# Side-chain swaps in a minibinder against a DUF306 protein

How can a small helical protein grip a surface where greasy side chains lie beside polar loops? Covering hydrocarbon is generally favorable, but a polar group that loses its water needs a new partner. The target here, a bacterial DUF306 domain-containing protein, poses this problem to a 70-residue binder.

Target sequence: MKKIFWALVISTTVISCATISKIGTKQESVANTKWTLVDNNFSGAKAPTLVIEGKRITGNGGCNNYFSDVVITASTGTFDVGNVGATKMACDNMMTEQSYFSVLEQVNKYVVNEGYLELYKDNLLLLKFKKQ

Starting binder: SEAERKLAEKMRREFDEFLKGEGFSKKKVKKAKQFFEFLLPTFVKIILRQGEGEEEDKKAFFEFVASFFR

Here is the predicted structure of the unmutated complex.
């Protein structure tokens, strides 16, 4: 009689972690801080902003003001954004804002590094902000 | 920098090839490329800084972008 073994899928890839070892570790508090997005392609739109107020975030996505609930846990570097609500003005270049909101809803980790805030989905850097 | 521009151009071509395997409509392809362009400068900077695991990280990045349109 053959037994059916449930094999766990084990990642055999040892990926270099030297540059990302801070993800998921204790981070500085970001409560009551203000940030401006950098390094993304804004296509002439205003750079999005992020204001962190405890359990909420607000800001501007390039055109519309936005808000969401957030769960931030400094001990694990958790940055979990809820559904993003926004005002509904029509603007010439909505691509930046739509992309920004979509990405913001996906992030789950943060790293504070030399006056920058980095937001990740797992190990993938998605958004980098400069402190205001 | 020139290194960032060269890598970005290479990745645009690679993403175009990647999208061919997804079976997306022409409208979805256009939106996926717009979303890709939003994220690309940040990703390029991190890849050039790391120097290792580039192919695995690129694959994960392409999959992340495409996941919004599946």

The site spans a target helix (M95 to Q106), strands carrying L37 and L124 to K128, and a loop containing D39, N40 and N41. The binder faces it with helices 2 and 3. Every structure and every effect on binding described here is a computer prediction, and none is a measurement. Each mutant is made from, and compared with, the current lead, meaning the best design so far.

## Q34F

Problem: Binder Q34, in helix 2, rests against target M95. What does phenylalanine do here?

Solution: The swap is predicted to be helpful and is carried forward. F34 keeps target M95 and also reaches S43 and T96, so its broad ring probably bridges the target's helix and loop.

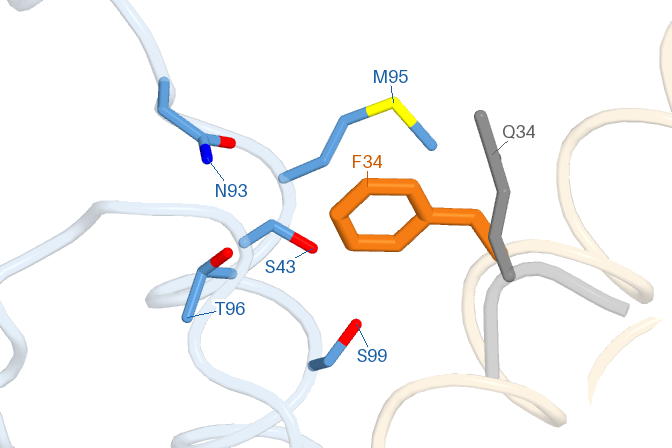
Q34F near target S43, M95 and T96, with the old side chain gray, the new one orange and target residues blue. In every panel, a dashed line is a polar contact in that particular model; the text follows the consensus of the predictions, so the two can differ.

## F34M

Problem: Binder F34 now touches target S43, M95 and T96. How does flexible methionine compare?

Solution: Predicted binding is weaker, so F34 stays. M34 retains only target M95, the binder shifts, and its E37 backbone gains a hydrogen bond to target N41. Hydrophobic character alone seems unable to replace the ring.

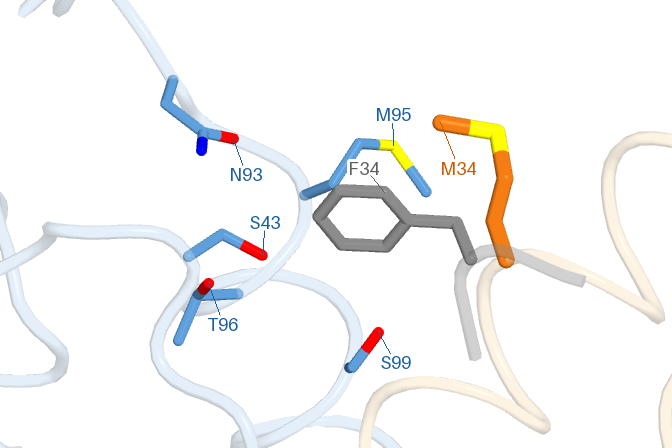
F34M beside target S43, M95 and T96.

## F61L

Problem: Binder F61, in helix 3, lies against target L124. What follows from a swap to leucine?

Solution: The mutant scores above the current lead and replaces it. L61 only grazes target L124, while binder T42 gains a hydrogen bond to the backbone of target N40. The smaller side chain may let helix 2 settle better against the loop.

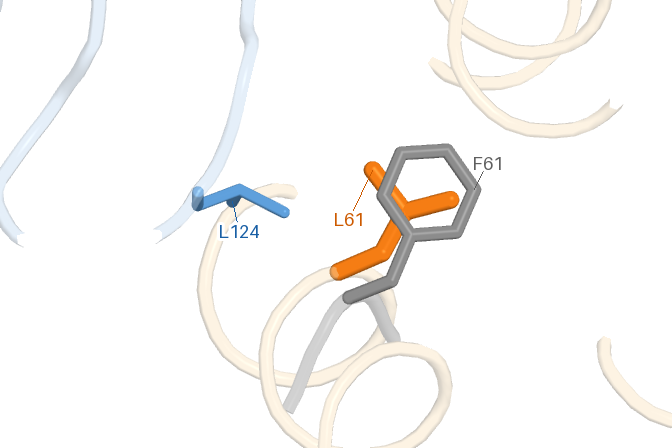
F61L next to target L124.

## F38S

Problem: Binder F38, in helix 2, nestles among target L37, N40, T96, S99, Y100, V103 and L127, and its backbone hydrogen-bonds to target N40 and N41. How does serine fare?

Solution: It is predicted to be very harmful, and F38 is kept. The mutant cannot be placed reliably on the target. A small polar side chain presumably leaves this largely hydrophobic pocket empty.

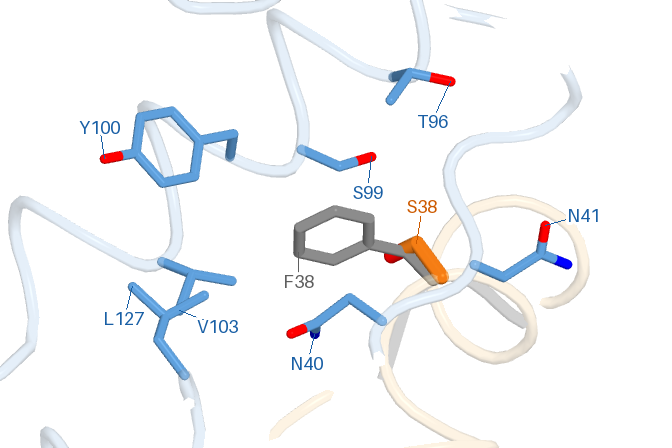
F38S laid onto the earlier design's pose, among target N40, Y100, V103 and L127.

## T42Q

Problem: Binder T42, in helix 2, touches target L125 and hydrogen-bonds to the backbone and side chain of target N40. What does the longer glutamine bring?

Solution: The mutant scores below the current lead and is dropped. Q42 contacts target D39 and L125 and hydrogen-bonds to the target backbone at D39, L125 and L126, but loses N40. Threonine's short reach probably suits the loop better.

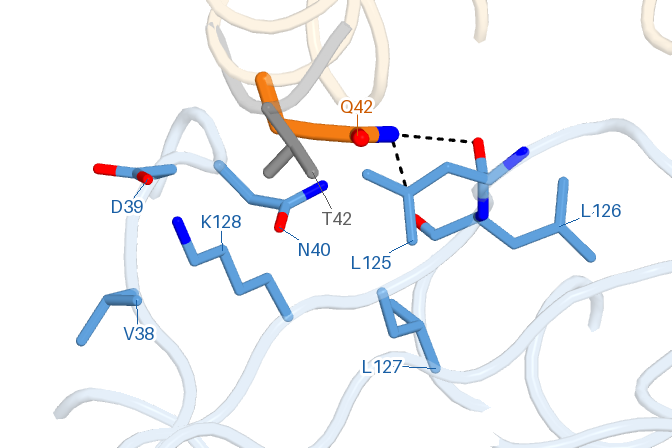
T42Q with target D39, N40, L125 and L126.

## F38I

Problem: Binder F38 occupies the pocket lined by target L37, Y100, V103 and L127. What happens with branched, hydrophobic isoleucine?

Solution: Predicted binding is far weaker, so the ring remains. I38 touches only target F42 and T96, and binder T42 loses its bond to the target N40 backbone. The pocket appears to select for shape as well as greasiness.

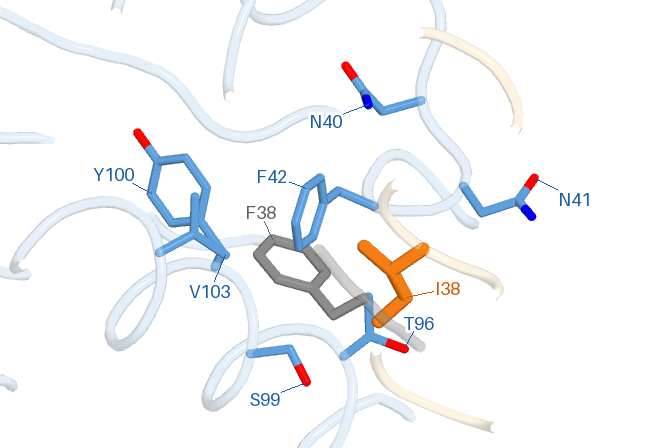
F38I among target F42, T96, Y100 and V103.

## K31A

Problem: Binder K31, in helix 2, brushes target M95. What is the effect of trimming it to alanine?

Solution: The swap is predicted to be neutral and is not adopted. A31 has no consistent contact with the target, and the lysine's glancing touch probably contributes little.

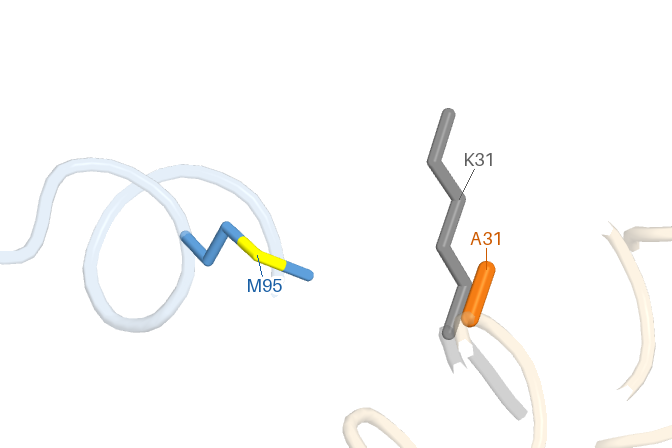
K31A near target M95.

## F38M

Problem: Binder F38 reaches target L37, Y100 and V103, among others. How does long, unbranched methionine perform in its place?

Solution: It is predicted to be strongly deleterious, and the current lead stands. M38 lies against target N41 and F42 instead. Binder L39 loses target L126, and binder T42 trades its bond to the target N40 backbone for bonds to that of D39. A flexible chain apparently cannot seat the helix as a ring does.

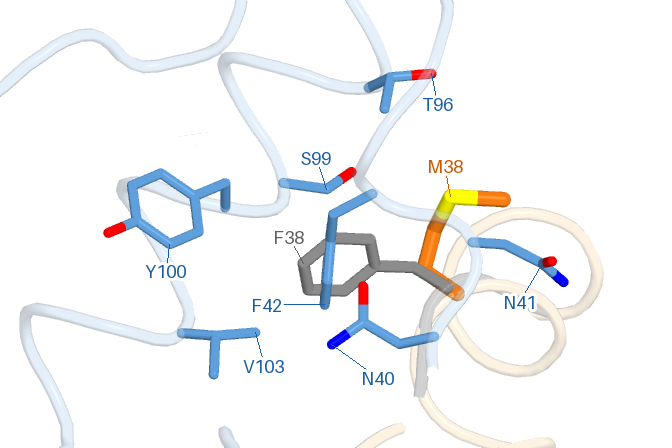
F38M with target N41, F42, Y100 and V103.

## F38Y

Problem: Binder F38 sits between the target's helix and its strand residues L37 and L127. Tyrosine adds a hydroxyl to the ring. What results?

Solution: The swap is predicted to be harmless but offers no gain, so F38 stays. Y38 keeps the backbone hydrogen bonds and the contacts with target T96, S99, Y100 and V103. It loses target L37 and L127, and binder L39 loses target L126. The aromatic ring seems to preserve what matters most.

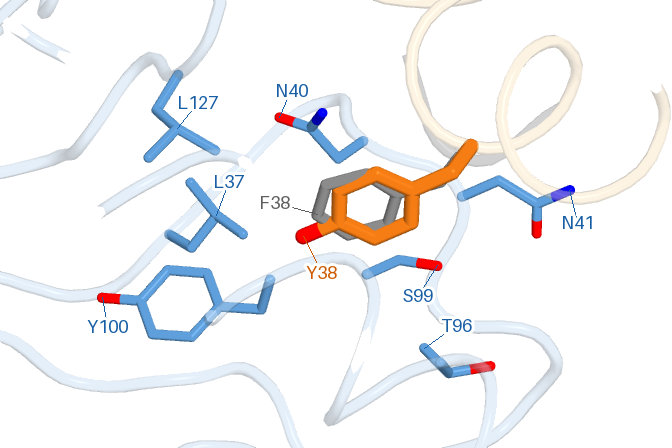
F38Y among target L37, N40, Y100 and L127.

## R49W

Problem: Binder R49, in helix 2, lies close to another positive charge, target K128. What does uncharged, bulky tryptophan do?

Solution: It is predicted to be harmful and is discarded. W49 finds no lasting partner on the target. Any relief of repulsion may be outweighed by placing a large ring at a polar edge.

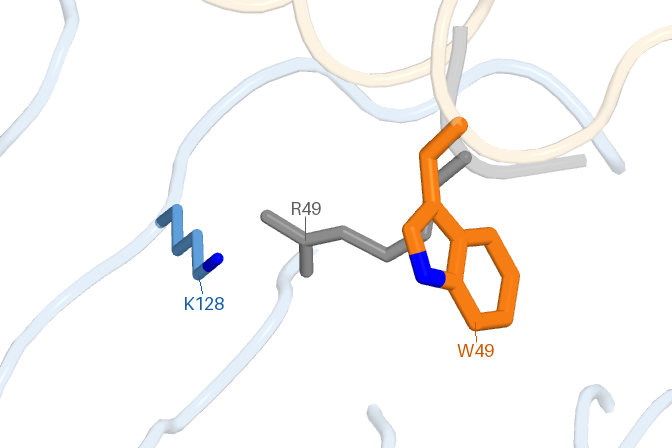
R49W beside target K128.

## F34I

Problem: Binder F34 spans target S43, M95 and T96. Where does isoleucine rank?

Solution: This mutant scores below the current lead, which keeps F34. Like methionine, I34 contacts only target M95, probably because it lacks the breadth to cover the neighboring residues.

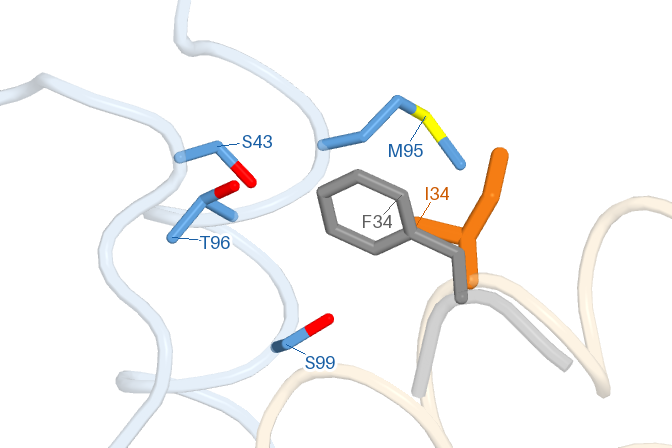
F34I near target S43, M95 and T96.

## K45F

Problem: Binder K45, in helix 2, leans on target D39. What comes of placing phenylalanine here?

Solution: Predicted binding is much weaker, and K45 is retained. F45 contacts target K128 instead, while binder F38 loses its contacts with target L37 and N40, including the hydrogen bond to N40. A positive charge beside the acidic D39 may help hold the loop against the binder.

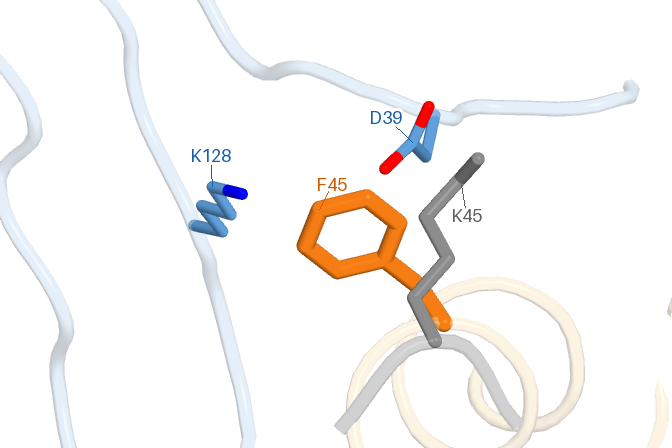
K45F with target D39 and K128.

## K45H

Problem: Binder K45 meets target D39 with a long, charged side chain. How does histidine compare?

Solution: The swap is predicted to be deleterious, so lysine stays. H45 only skims target D39 and K128, and binder T42 loses its bond to the target N40 backbone. Shorter and mostly uncharged, histidine is probably a poorer partner for aspartate.

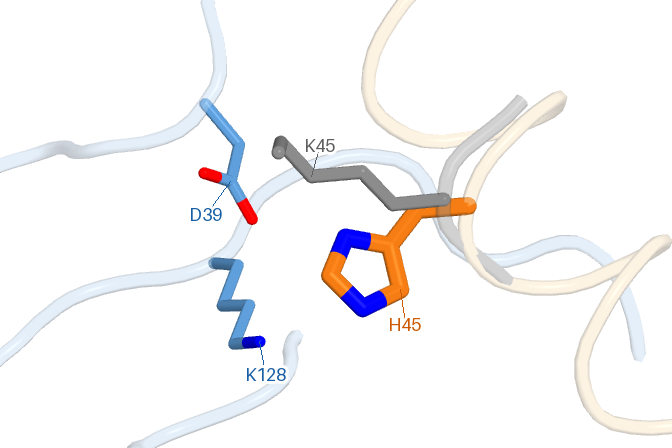
K45H beside target D39 and K128.

## F34R

Problem: Binder F34 covers target S43, M95 and T96. What happens with arginine, which ends in a flat, charged group?

Solution: Predicted binding is weaker, leaving the current lead unchanged. R34 touches only target M95, as glutamine, methionine and isoleucine do. Length is apparently no substitute for an aromatic face.

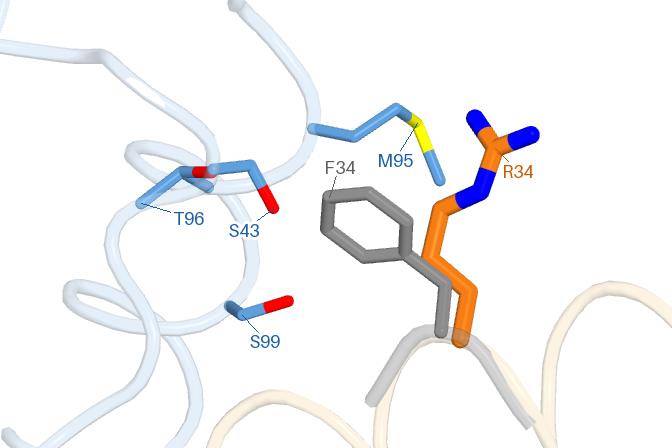
F34R near target S43, M95 and T96.

## D57N

Problem: Binder D57, in helix 3, makes faint contact with target L124. What does its neutral counterpart, asparagine, change?

Solution: The swap is predicted to be beneficial and joins the current lead. N57 lightly touches target N123 and L124, too small a change in contacts to explain the result. Removing a charge beside a leucine may make this spot easier to shield from water.

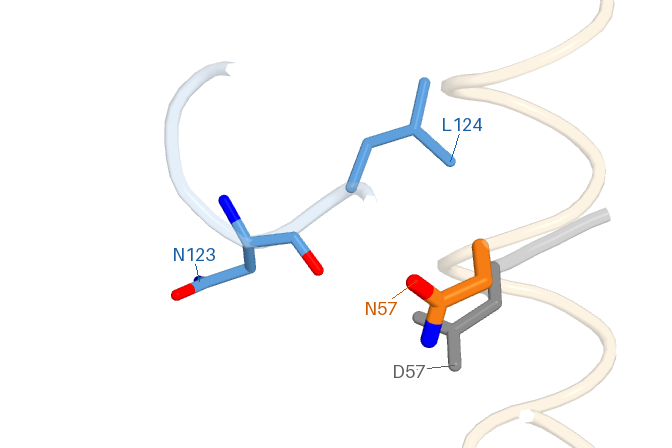
D57N next to target N123 and L124.

## P41Y

Problem: Binder P41, in helix 2, sits against target N41. How does tyrosine fare there?

Solution: It is predicted to be neutral, and proline remains. Y41 just grazes target D39. Binder F35 gains target S102, but binder F34 loses target S43 and binder T42 loses its bond to the target N40 backbone. Gains and losses may roughly cancel.

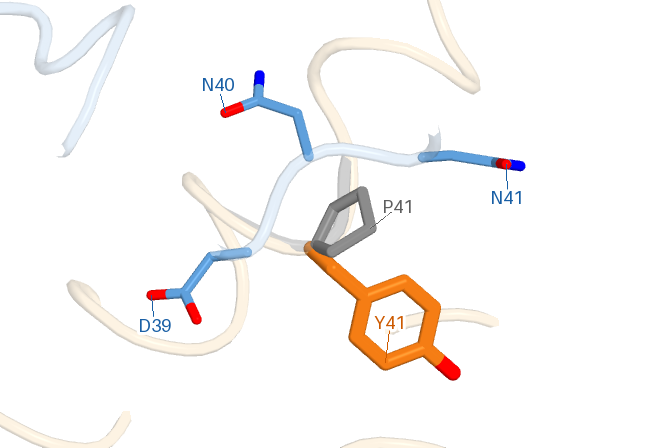
P41Y by target D39, N40 and N41.

## L61I

Problem: Binder L61 makes only light contact with target L124. What does its isomer, isoleucine, do?

Solution: The mutant scores far below the current lead, so L61 is kept. I61 still brushes target L124, but helix 2 changes its grip. Binder K31, P41 and F43 gain target M95, N40 and L124, respectively, while binder T42 loses its hydrogen bonds to target N40 and binder K45 leaves target D39. Branching next to the backbone may alter how the binder's helices fit together.

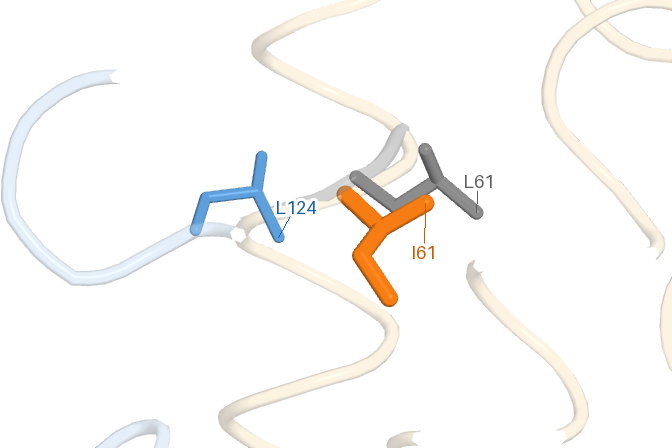
L61I beside target L124, with the old binder laid onto the new pose.

## I46N

Problem: Binder I46, in helix 2, rests on target L125. What is the effect of polar asparagine?

Solution: Predicted binding is stronger, and this mutant becomes the current lead. N46 still contacts target L125, and binder F43 comes to lie against target L124. Losing the branch near the backbone may let the helix settle onto the strand, though the contacts do not establish this.

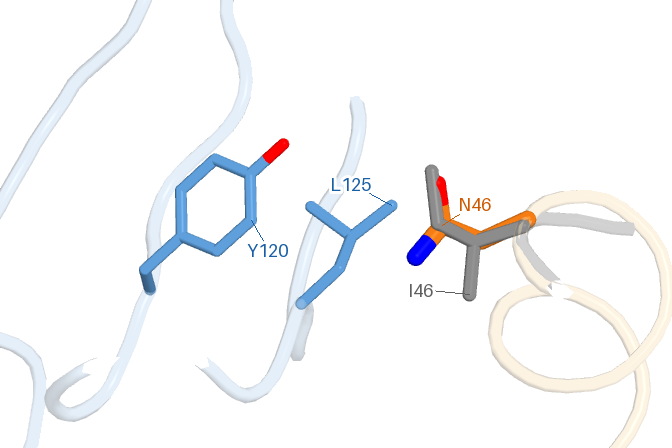
I46N with target Y120 and L125.

## Q34F+I46N+D57N+F61L

The best design overall carries these four swaps, and its predicted binding is far stronger than that of the starting binder.

Final binder: SEAERKLAEKMRREFDEFLKGEGFSKKKVKKAKFFFEFLLPTFVKNILRQGEGEEENKKALFEFVASFFR

Its interface is modelled with confidence. Binder R49 forms a salt bridge with target E118 while remaining near target K128, and binder F43, A60, L61 and F64 gather around target L124.

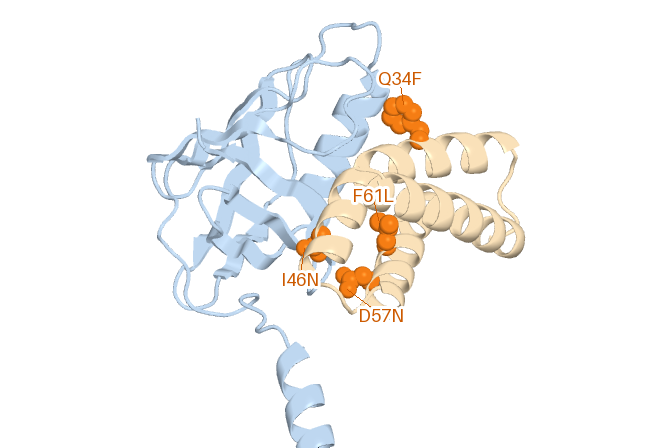
The final complex, with the target pale blue, the binder pale orange and the side chains that differ from the start as orange spheres.

## What this target wants from a binder

The predictions favor an aromatic ring at binder position 38, in the pocket beside target Y100 and V103. Phenylalanine and tyrosine both serve, whereas serine, isoleucine and methionine are predicted to be very harmful. At binder position 34 they favor phenylalanine, the only residue tried that extends beyond target M95 to S43 and T96.

Along the target's polar loop, they favor threonine at binder position 42, hydrogen-bonded to target N40, and lysine at 45, beside target D39. Glutamine at 42, phenylalanine or histidine at 45, and tryptophan in place of binder R49 all weaken predicted binding.

Near target L124 and L125, more hydrophobic bulk is not always preferred. The predictions favor asparagine at binder positions 46 and 57, and leucine at 61 over phenylalanine and especially isoleucine. Binder F35, L39, F64 and F68 complete the modelled hydrophobic face, although no swap tests them, while positions 31 and 41 each tolerate the one swap tried.